Changing an antibody Fv against a plasmid maintenance system killer

The target is the plasmid maintenance system killer from an unclassified Aureimonas.

Target sequence: MDIASIRHKALQDFAQTGRSKGLPGNLVGRLRNMLAYLNAIVTTEELKLPPNFGAHQLGGDRAGIWSLTLTKNWRMTFCINEALEIEDLDLEDYH

Starting Fv, numbered sequentially along each chain: VH: EVQLVQSGAEVKKPGSSVKVSCKASGYTSAAYFINWVRQAPGQGLEWMGEIDPNMGLRFYAQKFQGRVTITADKSTSTAYMELSSLRSEDTAVYYCARDPNLSSDTYALDYWGQGTTVTVSS VL: DIQMTQSPSSLSASVGDRVTITCRISENVDNSLAWYQQKPGKAPKLLIYAASKLEDGVPSRFSGSGSGTDFTLTISSLQPEDFATYYCQHAFDLSLTFGQGTKLEIK

Computed backbone of the complex, before any changes:
């Protein structure tokens, strides 16, 4: 799926250049794997295939937002638009 | 079957550059990284860097930072490694290899090209 | 800096022997370790990934164990075709590193 927008500035820099400044160092390897996977898949069903992603949609005020597990304390979140593009890709600290 | 086919052997002079190609075929994985690994005569394996051909995301070993450029052409399923300012100690077999990125945190190179011998001599 | 020590550097053994090769890493890499076999004049071949998972098509006499800092490749009954050099490889902070290799010679 094309990544149409990235909300997190350091993640945007990482996706464009590979530079990891401004990212938690323990996330960088997982971000590499997760970004590559998200870019390569073509269906939303494929989000649930990786065993450790914990892929699910949020509820309530955030209904329809996807959440993937990076670590116990960190999530990657995004929307998927009608063109099957990833929008508002973000990193969230769940400490 | 996945295959990685590399360009032919090269003989280069010191101070020049070499560009090695790696064409992937028979691909069955949605995501992957193409890695470059070299081996000097009688020596061990030395990782140089990698690229995600879909996003163009690249990483280089610190030893090669500034001398190596890794690129990809998604339309031809081909990755390239260019090494500049060649010296005699750059004489080696250069391999491309695939990390399939099957949603794990682990890095493993499951398929390897046949290798490209680069000889740097005056 | 992460240091990686593969031992022994070389080893001679007989057909049918149990062979053990070790890889020690100065930092905890969890299970992010792979083992490769390389025969002269050939590209390396993946044997073990994620410390203990056997790659498809690899004989079951090969096994990997360990986690964190200490890892082991075991060949339970050495065969003549197992003459090769063996490498461990880890990834940490987006960098892949290979051990210096273990040359296995068959007596």
């Amino acid at each position: 799926m094309d990544i149409a927008s990235i909300r997190h500035k350091a993640l945007q820099d990482f996706a464009q250049t590979g530079r990891s400044k401004g990212l938690p160092g323990n996330l960088v390897g997982r971000l590499r794997n997760m970004l590559a996977y998200l870019n390569a898949i073509v269906t939303t069903e494929e989000l649930k295939l990786p065993p450790n992603f914990g892929a699910h949609q949020l509820g309530g005020d955030r209904a329809g937002i996807w959440s993937l597990t990076l670590t116990k304390n960190w999530r990657m979140t995004f929307c998927i638009n009608e063109a099957l593009e990833i929008e508002d890709l973000d990193l969230e600290d769940y400490h | 079957e996945v295959q990685l086919v590399q360009s032919g052997a090269e003989v280069k002079k010191p101070g020049s550059s070499v560009k090695v190609s790696c064409k992937a075929s028979g691909y069955t994985s949605a995501a992957y990284f193409i890695n470059w690994v070299r081996q000097a005569p009688g020596q061990g394996l030395e990782w140089m860097g990698e690229i995600d051909p879909n996003m163009g995301l690249r990483f280089y070993a610190q030893k090669f930072q500034g001398r190596v450029t890794i690129t990809a052409d998604k339309s031809t399923s081909t990755a390239y490694m260019e090494l500049s300012s060649l010296r005699s100690e750059d004489t080696a077999v250069y391999y491309c290899a695939r990390d399939p990125n099957l949603s794990s945190d682990t890095y493993a190179l499951d398929y390897w090209g046949q290798g490209t011998t680069v000889t740097v001599s005056s | 800096d992460i240091q990686m020590t593969q031992s022994p550097s070389s080893l001679s053994a007989s057909v049918g022997d149990r062979v053990t090769i070790t890889c020690r890493i100065s930092e905890n890499v969890d299970n992010s370790l792979a083992w490769y076999q390389q025969k002269p004049g050939k590209a390396p071949k993946l044997l073990i990934y994620a410390a203990s998972k056997l790659e498809d098509g690899v004989p079951s006499r090969f096994s990997g164990s360990g986690s964190g800092t200490d890892f082991t490749l075991t060949i339970s009954s050495l065969q003549p075709e197992d003459f090769a050099t063996y490498y461990c490889q880890h990834a940490f902070d987006l960098s892949l590193t290979f051990g210096q290799g273990t040359k296995l010679e068959i007596k």

All structures and binding outcomes here are computed predictions, not measurements.

Round 1 changes D to E at VH position 52, N to S at VH position 54, and L to Y at VL position 94. This binder is expected to bind less avidly than the parent sequence, meaning the best design so far, which stays in place until something beats it. Originally, VL L94 rests against target F14, V28 and R32, while both VH residues only graze the target. The variant has no reliable modeled pose, so contacts can't tell us which change is responsible.

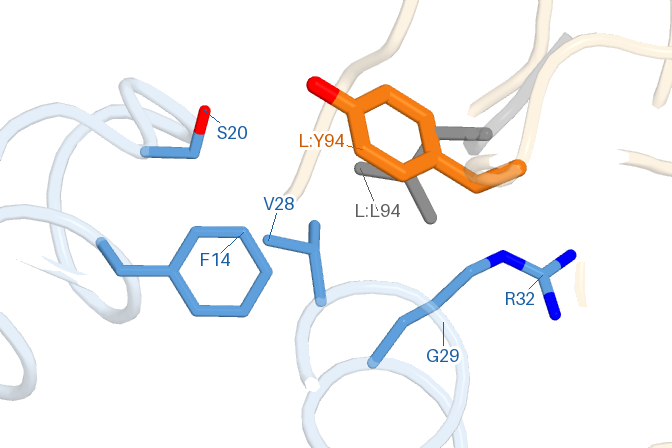
L to Y at VL position 94, with the old side chain gray, the new one orange, and target F14, S20, V28, G29 and R32 blue. In every panel, a dashed line is a polar contact in that particular model; the text follows the consensus of the predictions, so the two can differ.

Round 2 changes VH F to I at position 33, L to K at position 57, and D to I at position 99. The variant is predicted to stick about as well as the parent sequence and is not kept. VH I33 retains target R32 but loses A36, and VH I99 gives up a salt bridge to R32. VH K57 hydrogen bonds to the backbone of target A15 and Q16, where leucine simply leaned on A15. Gains and losses may cancel.

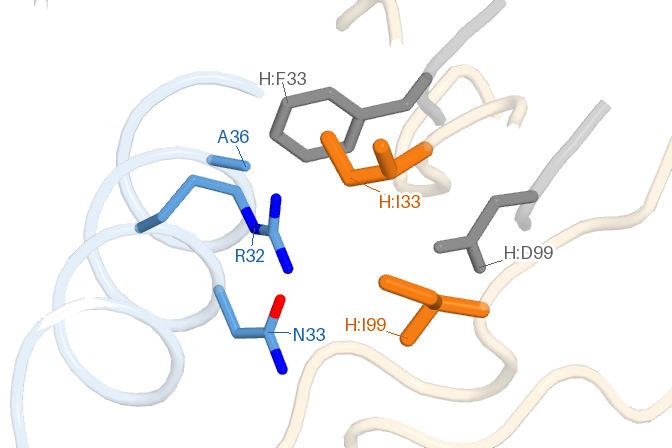
F to I at VH position 33 and D to I at VH position 99, with target R32, N33 and A36.

Round 3 changes D to L at VH position 52, in CDR-H2. In this model, that appears to improve binding. Aspartate hardly reaches target A36, whereas leucine settles against it, and VH N54 gains a hydrogen bond to target N39. An alanine methyl group probably suits a hydrophobic neighbor better than a carboxylate, which is costly to strip of water. VH L52 carries forward.

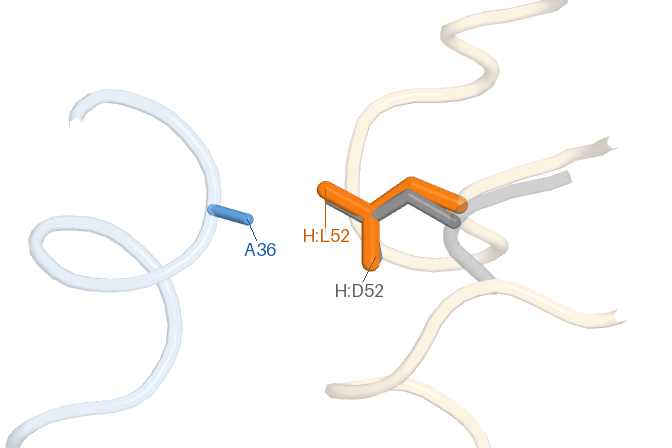
D to L at VH position 52, with target A36.

Round 4 changes L to V at VH position 57, also in CDR-H2. I'd call this a loser for predicted binding, so leucine stays. Both side chains touch target A15, and the variant even adds contacts elsewhere, including VH Y32 against target A40. Shorter, beta-branched valine may fill the space less well, but the contacts don't explain the drop.

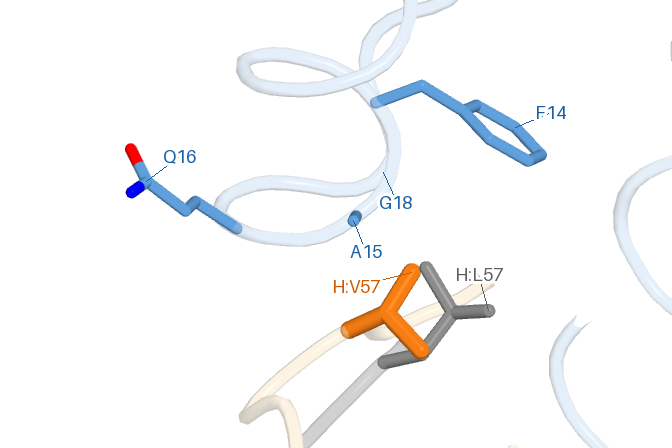
L to V at VH position 57, with target F14, A15, Q16 and G18.

Round 5 changes L to W at VH position 57. With tryptophan introduced, the modeled complex is tighter. Where leucine meets only target A15, the indole spreads across F14, A15, G18, R32 and L35, and the residue hydrogen bonds to the A15 backbone. CDR-H3 also gains hydrogen bonds to target N33 and N52, although VH N54 loses its bond to target N39. Fuller coverage of this largely nonpolar patch is the likely benefit. VH W57 joins the parent sequence.

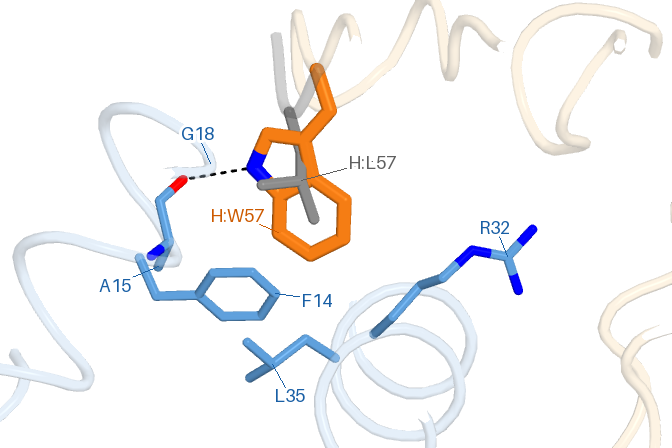
L to W at VH position 57, with target F14, A15, G18, R32 and L35.

Round 6 changes VH F to Q at position 33, N to D at position 54, and D to T at position 105. By prediction, this binder should bind about as avidly as the parent sequence, which stands. VH Q33 loses most of the ring's contact with target R32. VH D54 makes a backbone hydrogen bond to target N39, previously only brushed, and VH T105 trades a bond to target N52 for a backbone bond to R30. Their separate effects can't be untangled.

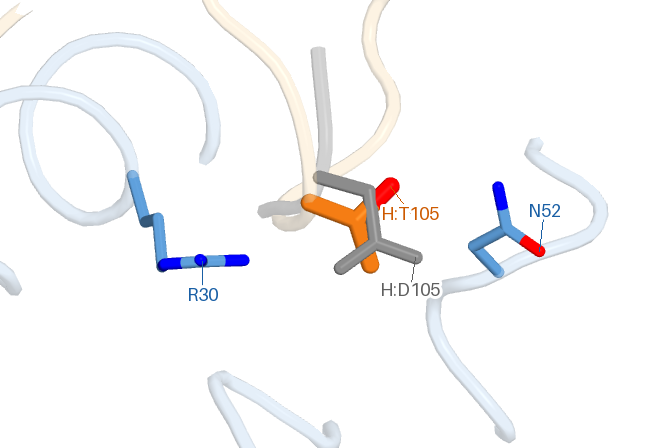
D to T at VH position 105, with the old binder laid onto the new pose beside target R30 and N52.

Round 7 changes N to L at VH position 101, in CDR-H3. The binder bearing it is predicted to stick worse than the parent sequence and is dropped. Asparagine skims target A36 and Y37, while leucine sits firmly against A36. That added contact doesn't explain the loss, but it cautions that more hydrophobic contact with A36 isn't automatically helpful.

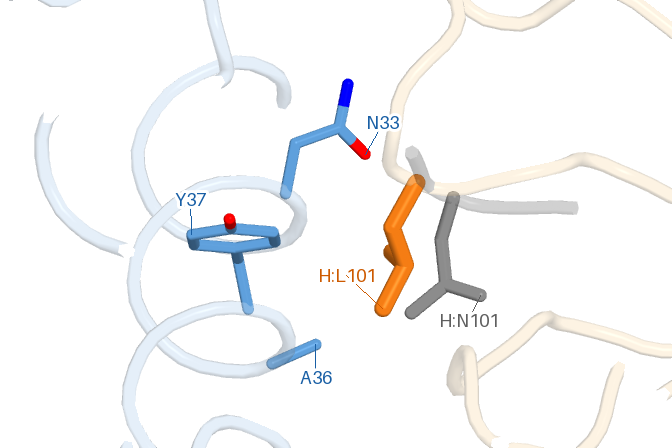
N to L at VH position 101, with target N33, A36 and Y37.

Round 8 changes S to A at VH position 103. In this model, binding appears no better or worse, so serine stays. Either residue hydrogen bonds to target N33 through its own backbone, which is probably why the hydroxyl is dispensable.

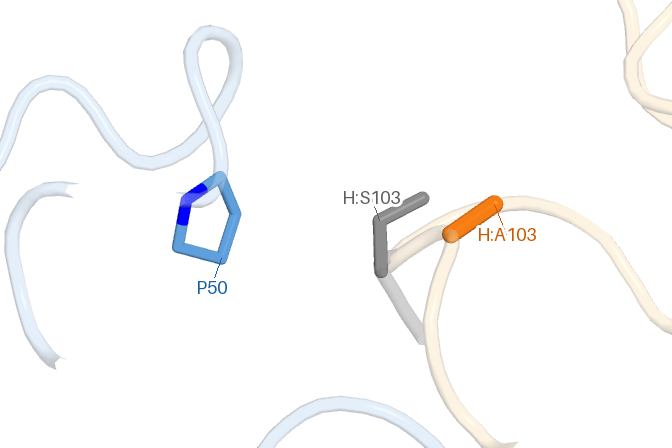
S to A at VH position 103, with target P50.

Round 9 changes VH E to G at position 50, N to S at position 54, and M to K at position 55. I'd call the set a heavy loser for predicted binding, and it is discarded. In the parent sequence, VH E50 forms a salt bridge with target R32, VH M55 lies against target N39, and VH N54 just reaches N39. The variant can't be placed with confidence. Losing the bridge and putting a charge at position 55 are both plausible causes, but neither is isolated here.

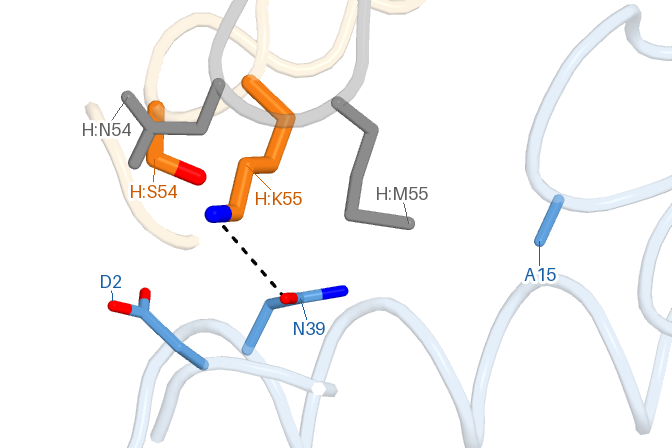
M to K at VH position 55 and N to S at VH position 54, with target D2, A15 and N39.

Round 10 changes W to M at VH position 57. With methionine introduced, the computed complex is about as tight as before, and tryptophan stays. Methionine misses target G18 but still covers F14, A15, R32 and L35, with a hydrogen bond between its backbone and that of A15. CDR-H3 loses bonds to target N33 and N52, while VH N54 regains its bond to target N39. A long, flexible hydrophobic chain can apparently stand in for the ring.

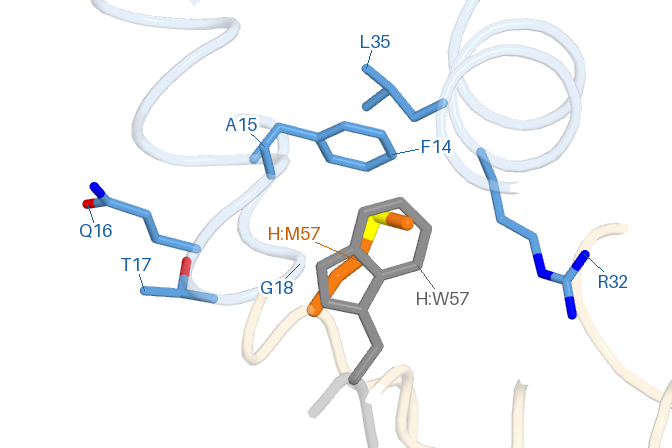
W to M at VH position 57, with target residues including F14, A15, R32 and L35.

Round 11 changes M to E at VH position 55. This binder is expected to bind far less avidly than the parent sequence and is rejected. Glutamate lies against target N39 just as methionine does, and VL even gains hydrogen bonds to target G25 and R30, so contacts alone don't account for the fall. My inference is that a partly buried charge without a partner is expensive here.

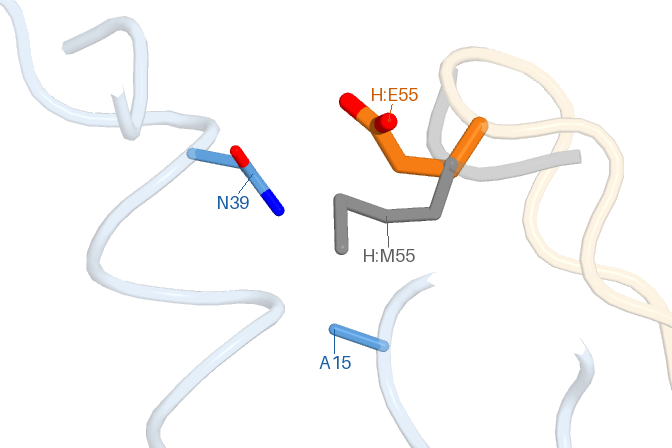
M to E at VH position 55, with target A15 and N39.

Round 12 changes W to M at VH position 57, L to P at VH position 102, and L to V at VL position 94. The binder bearing them is predicted to stick better than the parent sequence, and all three carry forward. VH M57 again covers most of tryptophan's patch. VH P102 lightly touches target A36, Y37 and A40, where leucine grazed Y37 and P50, and VL V94 keeps target V28 and R32 but loses F14. Methionine alone was neutral, so the gain presumably involves the other changes or the combination. Proline might stiffen CDR-H3 usefully, but it isn't tested separately.

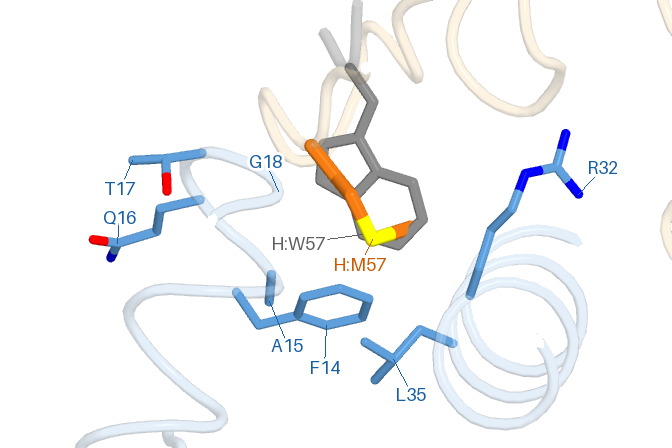
W to M at VH position 57, shown against target F14 through G18, R32 and L35.

Round 13 changes Y to R at VH position 107, in CDR-H3. In this model, the change appears to strengthen binding, and it is kept. Tyrosine contacts target R32 and N33 and hydrogen bonds to N33. Arginine retains only R32, bringing like charges close together, so the contacts don't explain the gain. Guanidinium groups can stack, and nearby VH E50 might offset the repulsion, but that is conjecture.

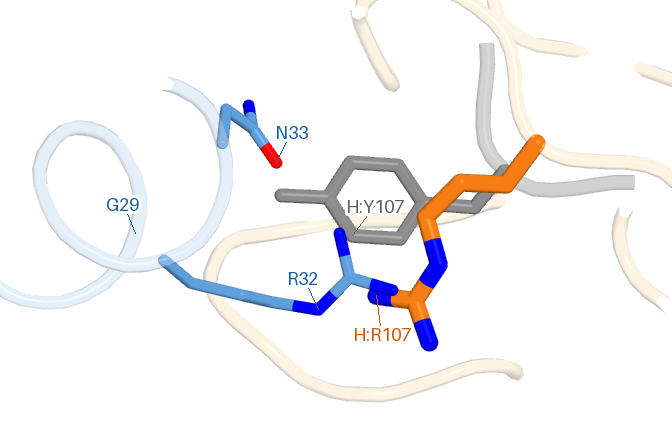
Y to R at VH position 107, with target G29, R32 and N33.

Round 14 changes S to A at VH position 103, now in the updated parent sequence. I'd call it neutral for predicted binding, and serine remains. Both residues rest against target Y37, again suggesting that the hydroxyl adds little.

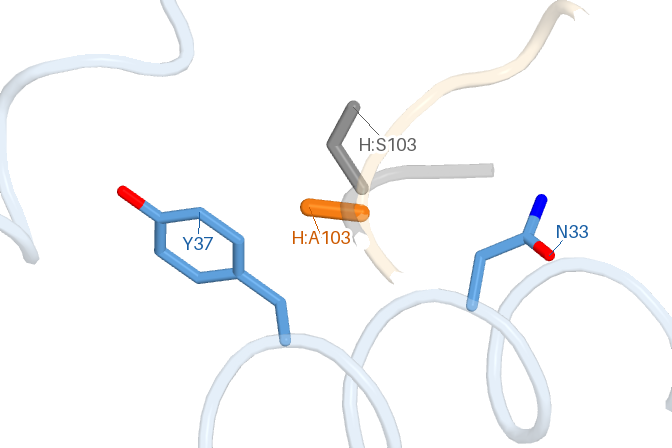
S to A at VH position 103, with target N33 and Y37.

Round 15 changes A to N at VH position 31, in CDR-H1. When asparagine is introduced, predicted affinity is essentially no different, so alanine stays. Each makes only glancing contact with target N39 and A40, and the amide seems to find no partner at this edge of the interface.

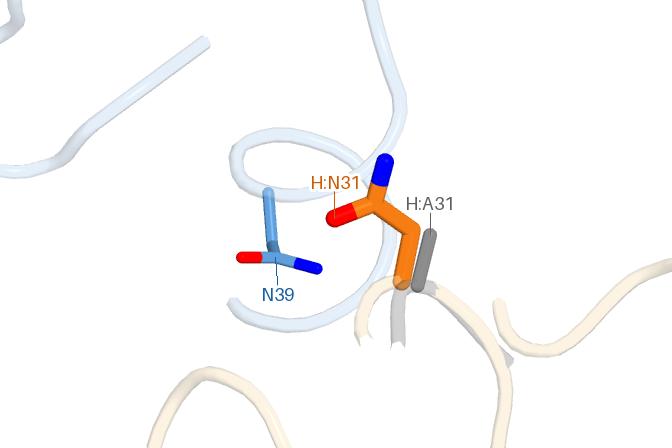
A to N at VH position 31, with target N39.

Round 16 changes R to K at VH position 58, in CDR-H2. This binder is expected to bind about as avidly as the parent sequence, which is retained. Arginine skirts target Q16, T17 and G18, and lysine skirts T17 and G18. Exchanging positive side chains at such a loose contact probably alters little.

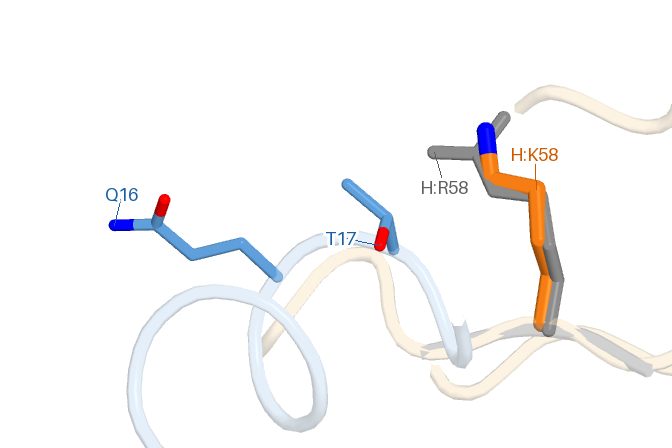
R to K at VH position 58, with target Q16 and T17.

The best design overall comes from round 13, carrying VH L52, M57, P102 and R107 plus VL V94. It is predicted to bind far better than the start, with a confidently modeled interface.

Final sequence: VH: EVQLVQSGAEVKKPGSSVKVSCKASGYTSAAYFINWVRQAPGQGLEWMGEILPNMGMRFYAQKFQGRVTITADKSTSTAYMELSSLRSEDTAVYYCARDPNPSSDTRALDYWGQGTTVTVSS VL: DIQMTQSPSSLSASVGDRVTITCRISENVDNSLAWYQQKPGKAPKLLIYAASKLEDGVPSRFSGSGSGTDFTLTISSLQPEDFATYYCQHAFDVSLTFGQGTKLEIK

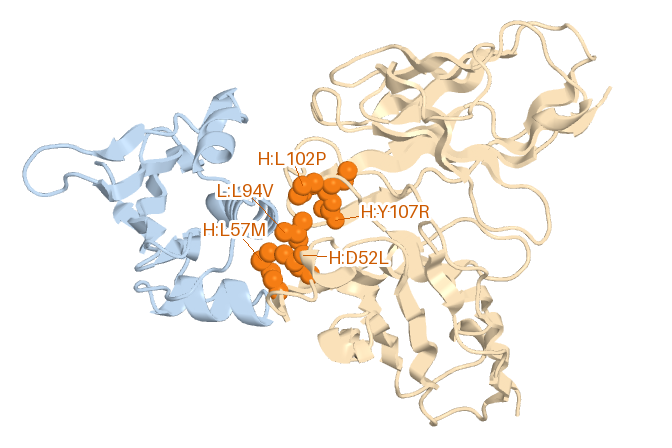
The final complex, with the target pale blue, the binder pale orange, and side chains that differ from the start as orange spheres.

For this target, the predictions favor a hydrophobic CDR-H2 over its helical surface. That means leucine at VH 52 against target A36, methionine at VH 55 against target A15, L35 and N39, and a far-reaching methionine or tryptophan at VH 57 across target F14, A15, R32 and L35. Target R32 is the hub: VH E50 supplies an acidic partner, while VH F33, F59 and R107 and VL V94 surround it. VH P102 and VL V94 are supported only as part of a set, and VH 31, 58 and 103 tolerate the changes tried.

The predictions argue against glutamate at VH 55 most strongly, and also against valine at VH 57 and leucine at VH 101. Removing VH E50, placing lysine at VH 55 or enlarging VL 94 to tyrosine also looks risky, though each appears only alongside other changes.